# Reading the interface between a minibinder and a glutamine amidotransferase

The target is a class I glutamine amidotransferase, or possibly one domain of it: MANKLLLVVDNGSVYTKNLIDFLSEKKIKFTNLKHNQVNLSKIKEFNSFILSGRRQNNKEMNSLNSKIIQHAVSEKKNLLGICYGAEILALTLGGTIKKMNVLEKGEQEISVLKGNPLCRGRIRVFESHNYEISRLGSSLIDIAQSKNCMFEMIQHIELNIFGTQFHPEMSTDGKTIIDAFVSL

The starting design is a 70-residue minibinder: REKLKLTLDREFVLLNRLTADGPELVFAFVDYEKKKAYLPLNDDDGDADEYDVEPLSFDDPDLQKVIAYK

Backbone model:
Amino acid sequence: MANKLLLVVDNGSVYTKNLIDFLSEKKIKFTNLKHNQVNLSKIKEFNSFILSGRRQNNKEMNSLNSKIIQHAVSEKKNLLGICYGAEILALTLGGTIKKMNVLEKGEQEISVLKGNPLCRGRIRVFESHNYEISRLGSSLIDIAQSKNCMFEMIQHIELNIFGTQFHPEMSTDGKTIIDAFVSL
Amino acid sequence: REKLKLTLDREFVLLNRLTADGPELVFAFVDYEKKKAYLPLNDDDGDADEYDVEPLSFDDPDLQKVIAYK
Repeated sequence: MANKLLLVVDNGSVYTKNLIDFLSEKKIKFTNLKHNQVNLSKIKEFNSFILSGRRQNNKEMNSLNSKIIQHAVSEKKNLLGICYGAEILALTLGGTIKKMNVLEKGEQEISVLKGNPLCRGRIRVFESHNYEISRLGSSLIDIAQSKNCMFEMIQHIELNIFGTQFHPEMSTDGKTIIDAFVSL
Repeated sequence: REKLKLTLDREFVLLNRLTADGPELVFAFVDYEKKKAYLPLNDDDGDADEYDVEPLSFDDPDLQKVIAYK
């Protein structure tokens, strides 16, 4: 078994504690660093990444997360982007985001429309976002949607690189997605 | 630089632009129908209904690299 080296990048989400607690509960080995503590010359030591949501916009944070995404694509490493992390994933790979008219917050049902290694069917997740992904570049596909959001989950066409607009760390069904991701 | 206001209906792209401090990733607003683009003047605006912006050429090479998809 290859040594699993997971980096969790904390971009300031209020939900990061739930993510960390879940990974610890599952006894997953990981390194947790705030975005301003990440040394880009050292990210090659990790083979899996989780990018958290954010509280505020920050140009250096955006650059860091985008470079981690580019590294994961180039080196064929696993990555999960959560909320902002999914948005910066889409942006990095040629997509767009737009601001929603109304904050999406609370429990929502999403429908998984395409086969993928993380989930299937209709699942209930926790939303907390006021931006949404609006277009995808050619290397990403949509795999799940809700009535309010076309791109609830996205995946790279070849790699184990995923984005969720919802916060999987905040619901039972969502946590199974995280567990599936870290098991890849 | 002249101040313009945009509504929420614009899409954002991420550009790699050369600044005084080297390459930097910045957001740009894009109107695909009118072939117009803009750079926001403020960095921390997440909740405004309108943005102060400056024009960005739709033919800007950095922009064209990211909007050429489908």

Binder strand 2 pairs with the target strand running from T96 to K99, with the target's Y131, S134 and R135 nearby. Binder strand 3 rests against a helical surface that includes target K59, N62, S63 and L91. A binder loop rich in aspartate, around positions 43 to 48, reaches toward target K59, K99 and N130.

All structures and binding effects here are computed rather than measured, and may be mistaken. Each mutant carries substitutions in the binder and is compared with the parent sequence, the best design up to that point.

## Strand 2 and the surrounding loops

The E11K/V26K mutant is predicted to bind less strongly than the parent sequence. In strand 2, binder E11 hydrogen-bonds to target T96 and S134 and forms a salt bridge with R135, while V26 in binder strand 3 has no lasting contact. Lysine at 11 would put a positive charge beside that arginine, a plausible penalty. However, the mutant cannot be placed reliably on the target, and V26K may also contribute.

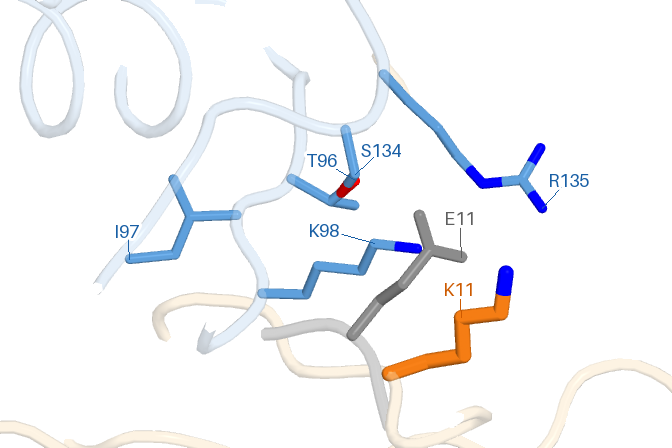
E11K overlaid on the parent's pose near target T96, S134 and R135, with the old side chain gray, the new one orange and target residues blue. These views use one predicted model apiece and draw its polar contacts as dashes; the discussion ignores those that don't recur across predictions.

Introducing D47N and Y51G lowers the predicted affinity. Binder loop residue D47 hydrogen-bonds to target N130, and Y51 in binder strand 5 grazes target K99 and Y131. The pair removes a charge and puts flexible glycine into a strand. Either could be costly, but the mutant's placement is too uncertain to tell.

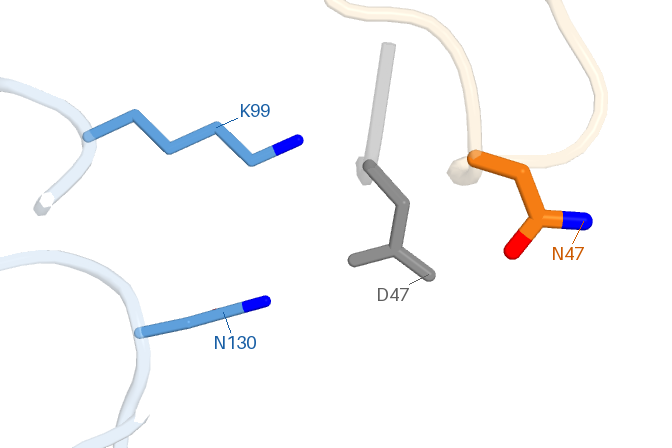
D47N overlaid on the parent's pose, with target K99 and N130.

L8G is expected to make the binder neither tighter nor looser, and it is not kept. This loop leucine only brushes target K99 and N101, which suggests there is little to lose, although the glycine's contacts cannot be assigned with confidence.

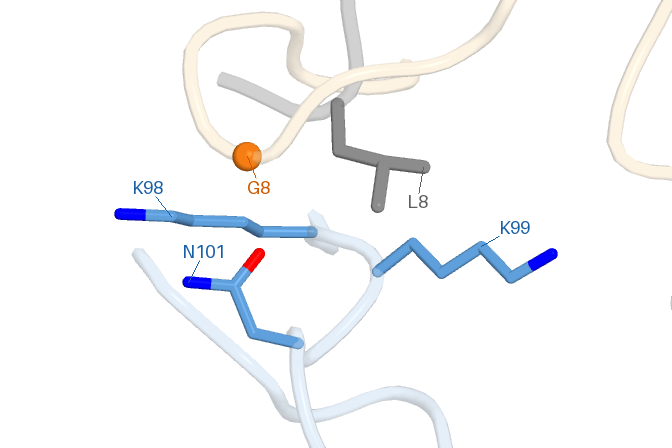
L8G beside target K98, K99 and N101.

The takeaway for Y32F is that predicted binding improves. In a binder loop, Y32 leans against target R135; phenylalanine keeps that contact and also meets target T96, while binder Y69 stops packing against the arginine. A ring without its hydroxyl may settle more easily against the nonpolar parts of these side chains. Y32F joins the parent sequence.

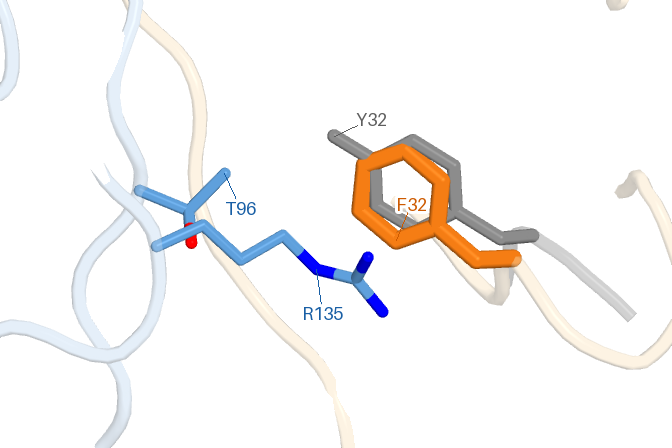
Y32F beside target T96 and R135.

With E11L and F27V, modelled binding appears greatly diminished. Leucine cannot reproduce the glutamate's hydrogen bonds or salt bridge. In binder strand 3, F27 lies against target N62 and L91, which the smaller valine may struggle to reach. No reliable arrangement emerges, and the two effects cannot be separated.

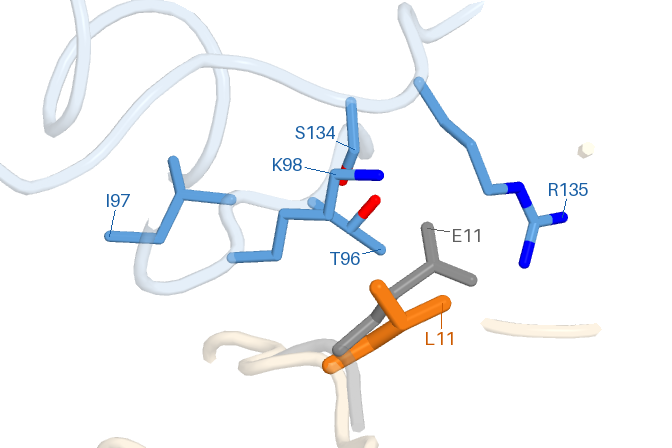
E11L with target T96, K98, S134 and R135.

The binder carrying L8D and E11D underperforms the parent sequence in predicted binding. Binder position 8 trades packing against target K99, M100 and N101 for a backbone hydrogen bond to K98 and a hydrogen bond to N101. Binder D11 retains the glutamate's polar partners but no longer packs against target K98 or R135. The shorter acid may fit less well, though L8D could share the blame.

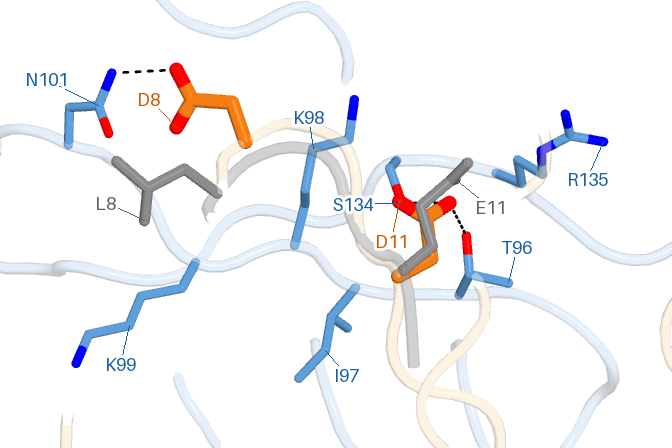
E11D and L8D with target T96, K98, N101, S134 and R135.

The E11N/D45E mutant is predicted to bind far less strongly. Binder loop residue D45 has only a glancing contact with target N57, so suspicion falls on position 11, where asparagine is both shorter than glutamate and uncharged. This remains an inference, since two residues change and the mutant's position on the target is unclear.

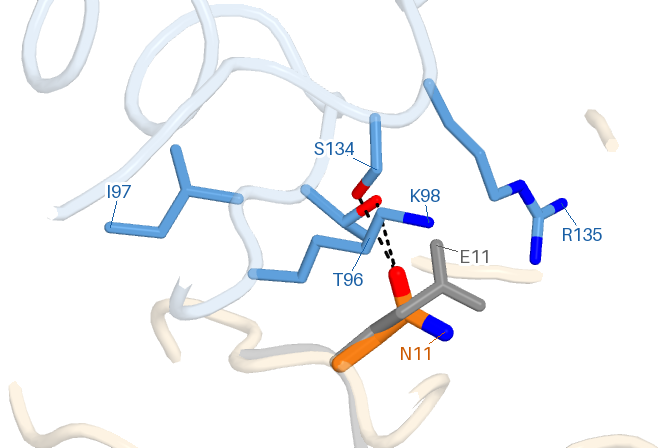
E11N with target T96, K98, S134 and R135.

## The acidic loop and the binder's sheet

Introducing R10I and D44F greatly increases the computed affinity. Binder D44 has no stable partner, whereas F44 packs against target N57 and Y131 and makes a backbone hydrogen bond to N57. Binder loop position 10 stays at the fringe of the interface, and binder L6 gains contact with target K99. The new aromatic packing is the likeliest explanation, but neither substitution is tested alone. Both are carried forward.

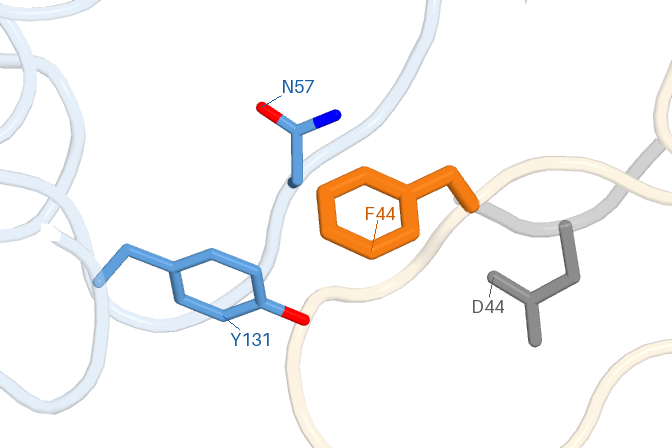
D44F near target N57 and Y131, with the earlier binder overlaid on the new pose.

L25Y with A48W is expected to make a looser binder. In binder strand 3, tyrosine packs against target S63 and K67, where leucine only skims S63 and S66, and binder F12 gains contact with target K98. Meanwhile, tryptophan loses the backbone hydrogen bond from binder A48 to target K99. Its bulk may displace the loop, a reminder that added packing need not improve a design.

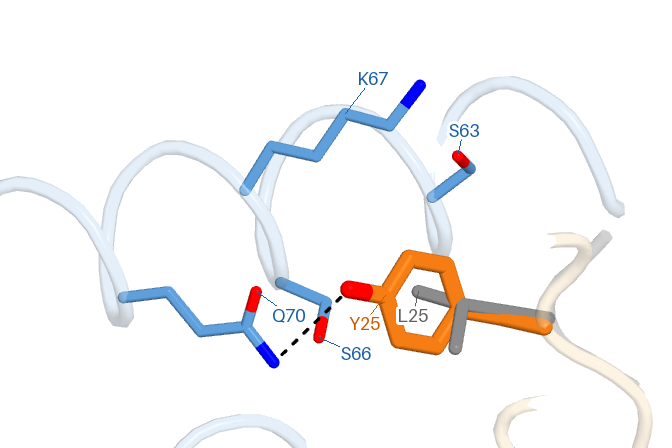
L25Y with target S63, S66, K67 and Q70.

For E11A, the message is that predicted binding deteriorates sharply. Alanine touches target T96 and K98 but gives up the hydrogen bonds to T96 and S134 and the salt bridge to R135. Binder L8 and G46 gain backbone hydrogen bonds, while binder L6 loses target K99 and binder D45 loses its backbone bond to target N57. This single substitution isolates the importance of E11, probably through its polar network.

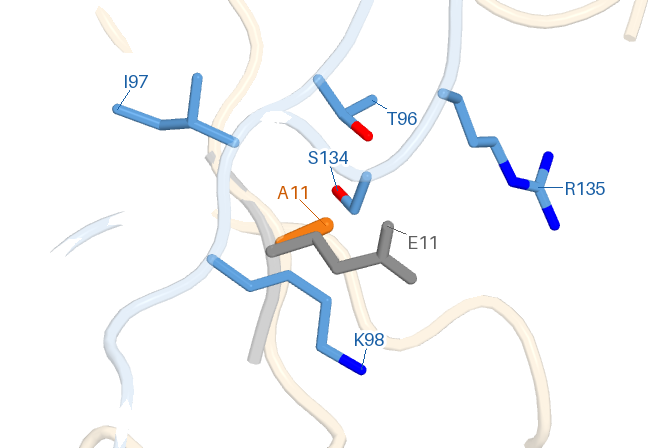
E11A with target T96, K98, S134 and R135.

In the presence of D43E and A48I, modelled binding appears much weaker. Neither new side chain holds a contact, so the loop gives up a faint touch on target K59 and the backbone bond to K99. The binder shifts, and its L6, F27 and D45 lose contacts with target K99, N62 and N57, respectively. As with tryptophan, bulk at 48 may be the problem, though both cases include a second substitution.

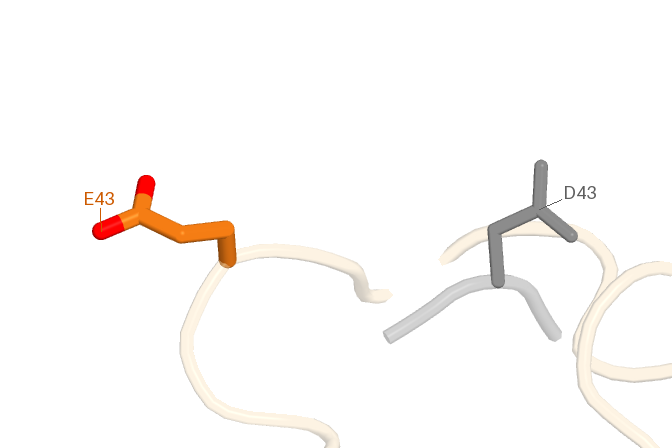
D43E with the earlier binder overlaid on the new pose and no target residue near enough to draw.

The binder carrying E11Y falls far short of the parent sequence in predicted binding. Tyrosine lies against target T96, K98 and S134 without the glutamate's hydrogen bonds or salt bridge, and binder D45 again loses its bond to target N57. Packing seems a poor replacement for that polar network. Charge alone cannot order these results, however: the mutant containing E11K suffers less than those with neutral replacements, which the contacts do not explain.

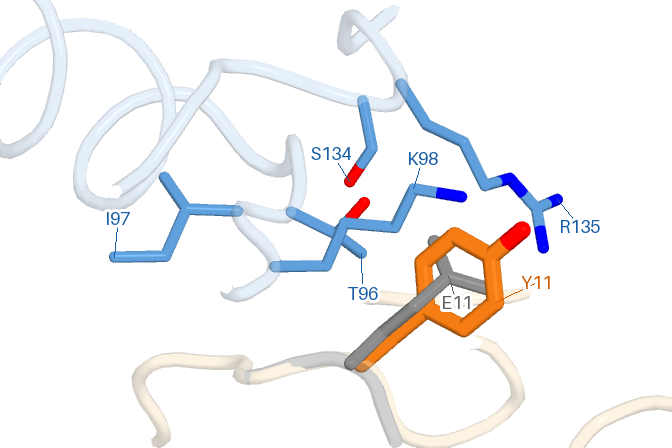
E11Y with target T96, K98, S134 and R135.

## The C-terminus and the surface around target Y131

The L8G/K70L mutant is predicted to bind more strongly. At the binder's C-terminus, K70 hydrogen-bonds to the backbone of target G94 and packs against G95, T96 and R135. Leucine keeps the T96 and R135 contacts without placing a positive charge near the arginine. Binder position 8 gives up packing against target N101 and just grazes K98, while binder D47 gains a hydrogen bond to target Q56. L8G alone is about neutral in an earlier parent, which points tentatively to K70L. Both enter the parent sequence.

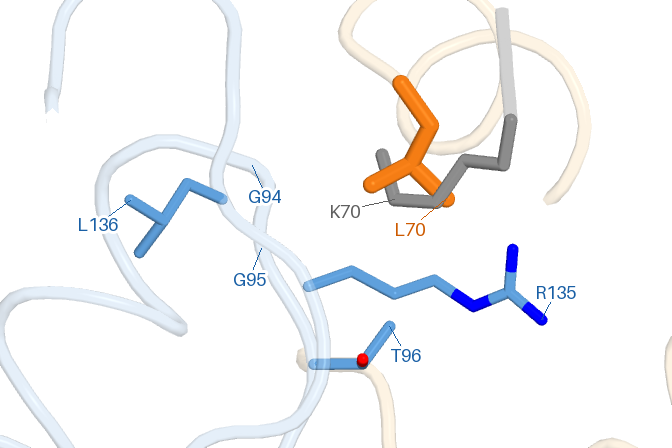
K70L with target G94, G95, T96, R135 and L136.

Introducing F12I leaves the predicted affinity about the same, so the parent keeps phenylalanine. In binder strand 2, either residue pairs with the backbone of target I97 and packs against I97 and Y131, suggesting that a ring is not essential. Elsewhere, binder V13 and D47 gain packing against target T96 and Q56, respectively, while binder F44 loses its hydrogen bond to target N57.

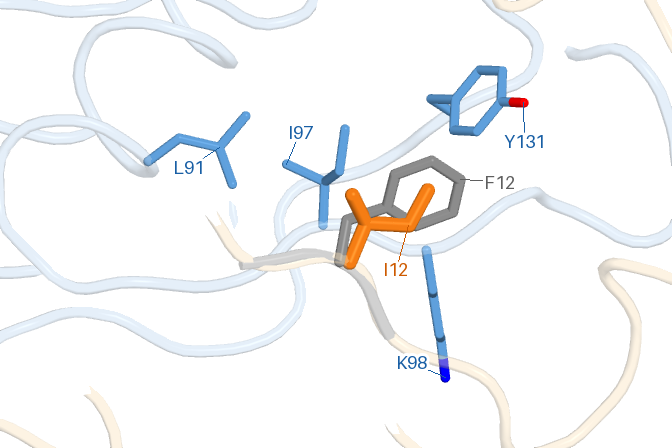
F12I with target L91, I97, K98 and Y131.

F44Q with D45P is expected to loosen binding. Glutamine scarcely reaches target N57 and loses the ring's packing against target Y131. Proline, which restricts the backbone and lacks an amide hydrogen, loses the backbone bond between binder 45 and target N57. Binder D47 exchanges its bond to target Q56 for a salt bridge with target R54. Either substitution could account for the decline, and neither is kept.

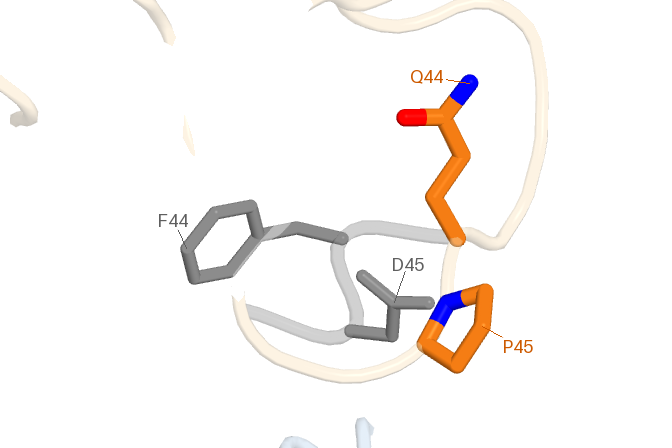
F44Q and D45P with the earlier binder overlaid on the new pose and no target residue near enough to draw.

## The whole interface

The best design carries L8G, R10I, Y32F, D44F and K70L. Its interface is modelled with confidence, and it is predicted to bind far better than the starting design.

Its sequence is: REKLKLTGDIEFVLLNRLTADGPELVFAFVDFEKKKAYLPLNDFDGDADEYDVEPLSFDDPDLQKVIAYL

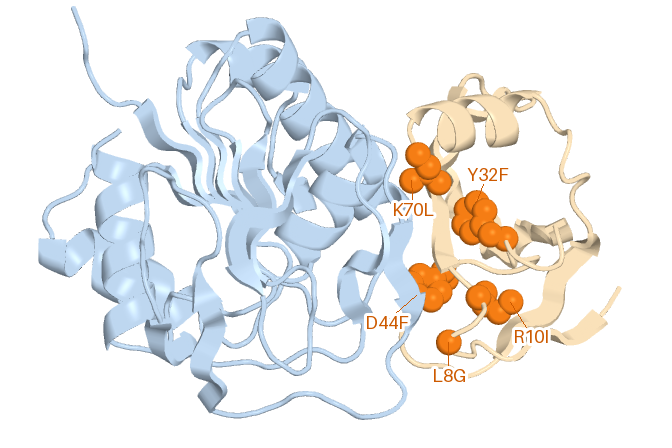
The final complex, with the target pale blue, the binder pale orange and side chains that differ from the start as orange spheres.

The predictions most clearly favor glutamate at binder position 11, bonded to target T96, S134 and R135. Next door, binder position 12 accepts phenylalanine or isoleucine while its backbone pairs with target I97. They also favor nonpolar packing against target T96 and R135, from binder F32 and probably L70, and an aromatic residue at binder 44 against target N57 and Y131. On the helical surface, the best design retains binder L14 and F27 against target L91, and binder E24 paired with target K59.

The predictions disfavor every mutant that replaces binder E11, even the one with aspartate. With less certainty, because the evidence comes from paired substitutions, they also argue against bulk at binder position 48, proline at 45, a smaller side chain at 27 and glycine at 51.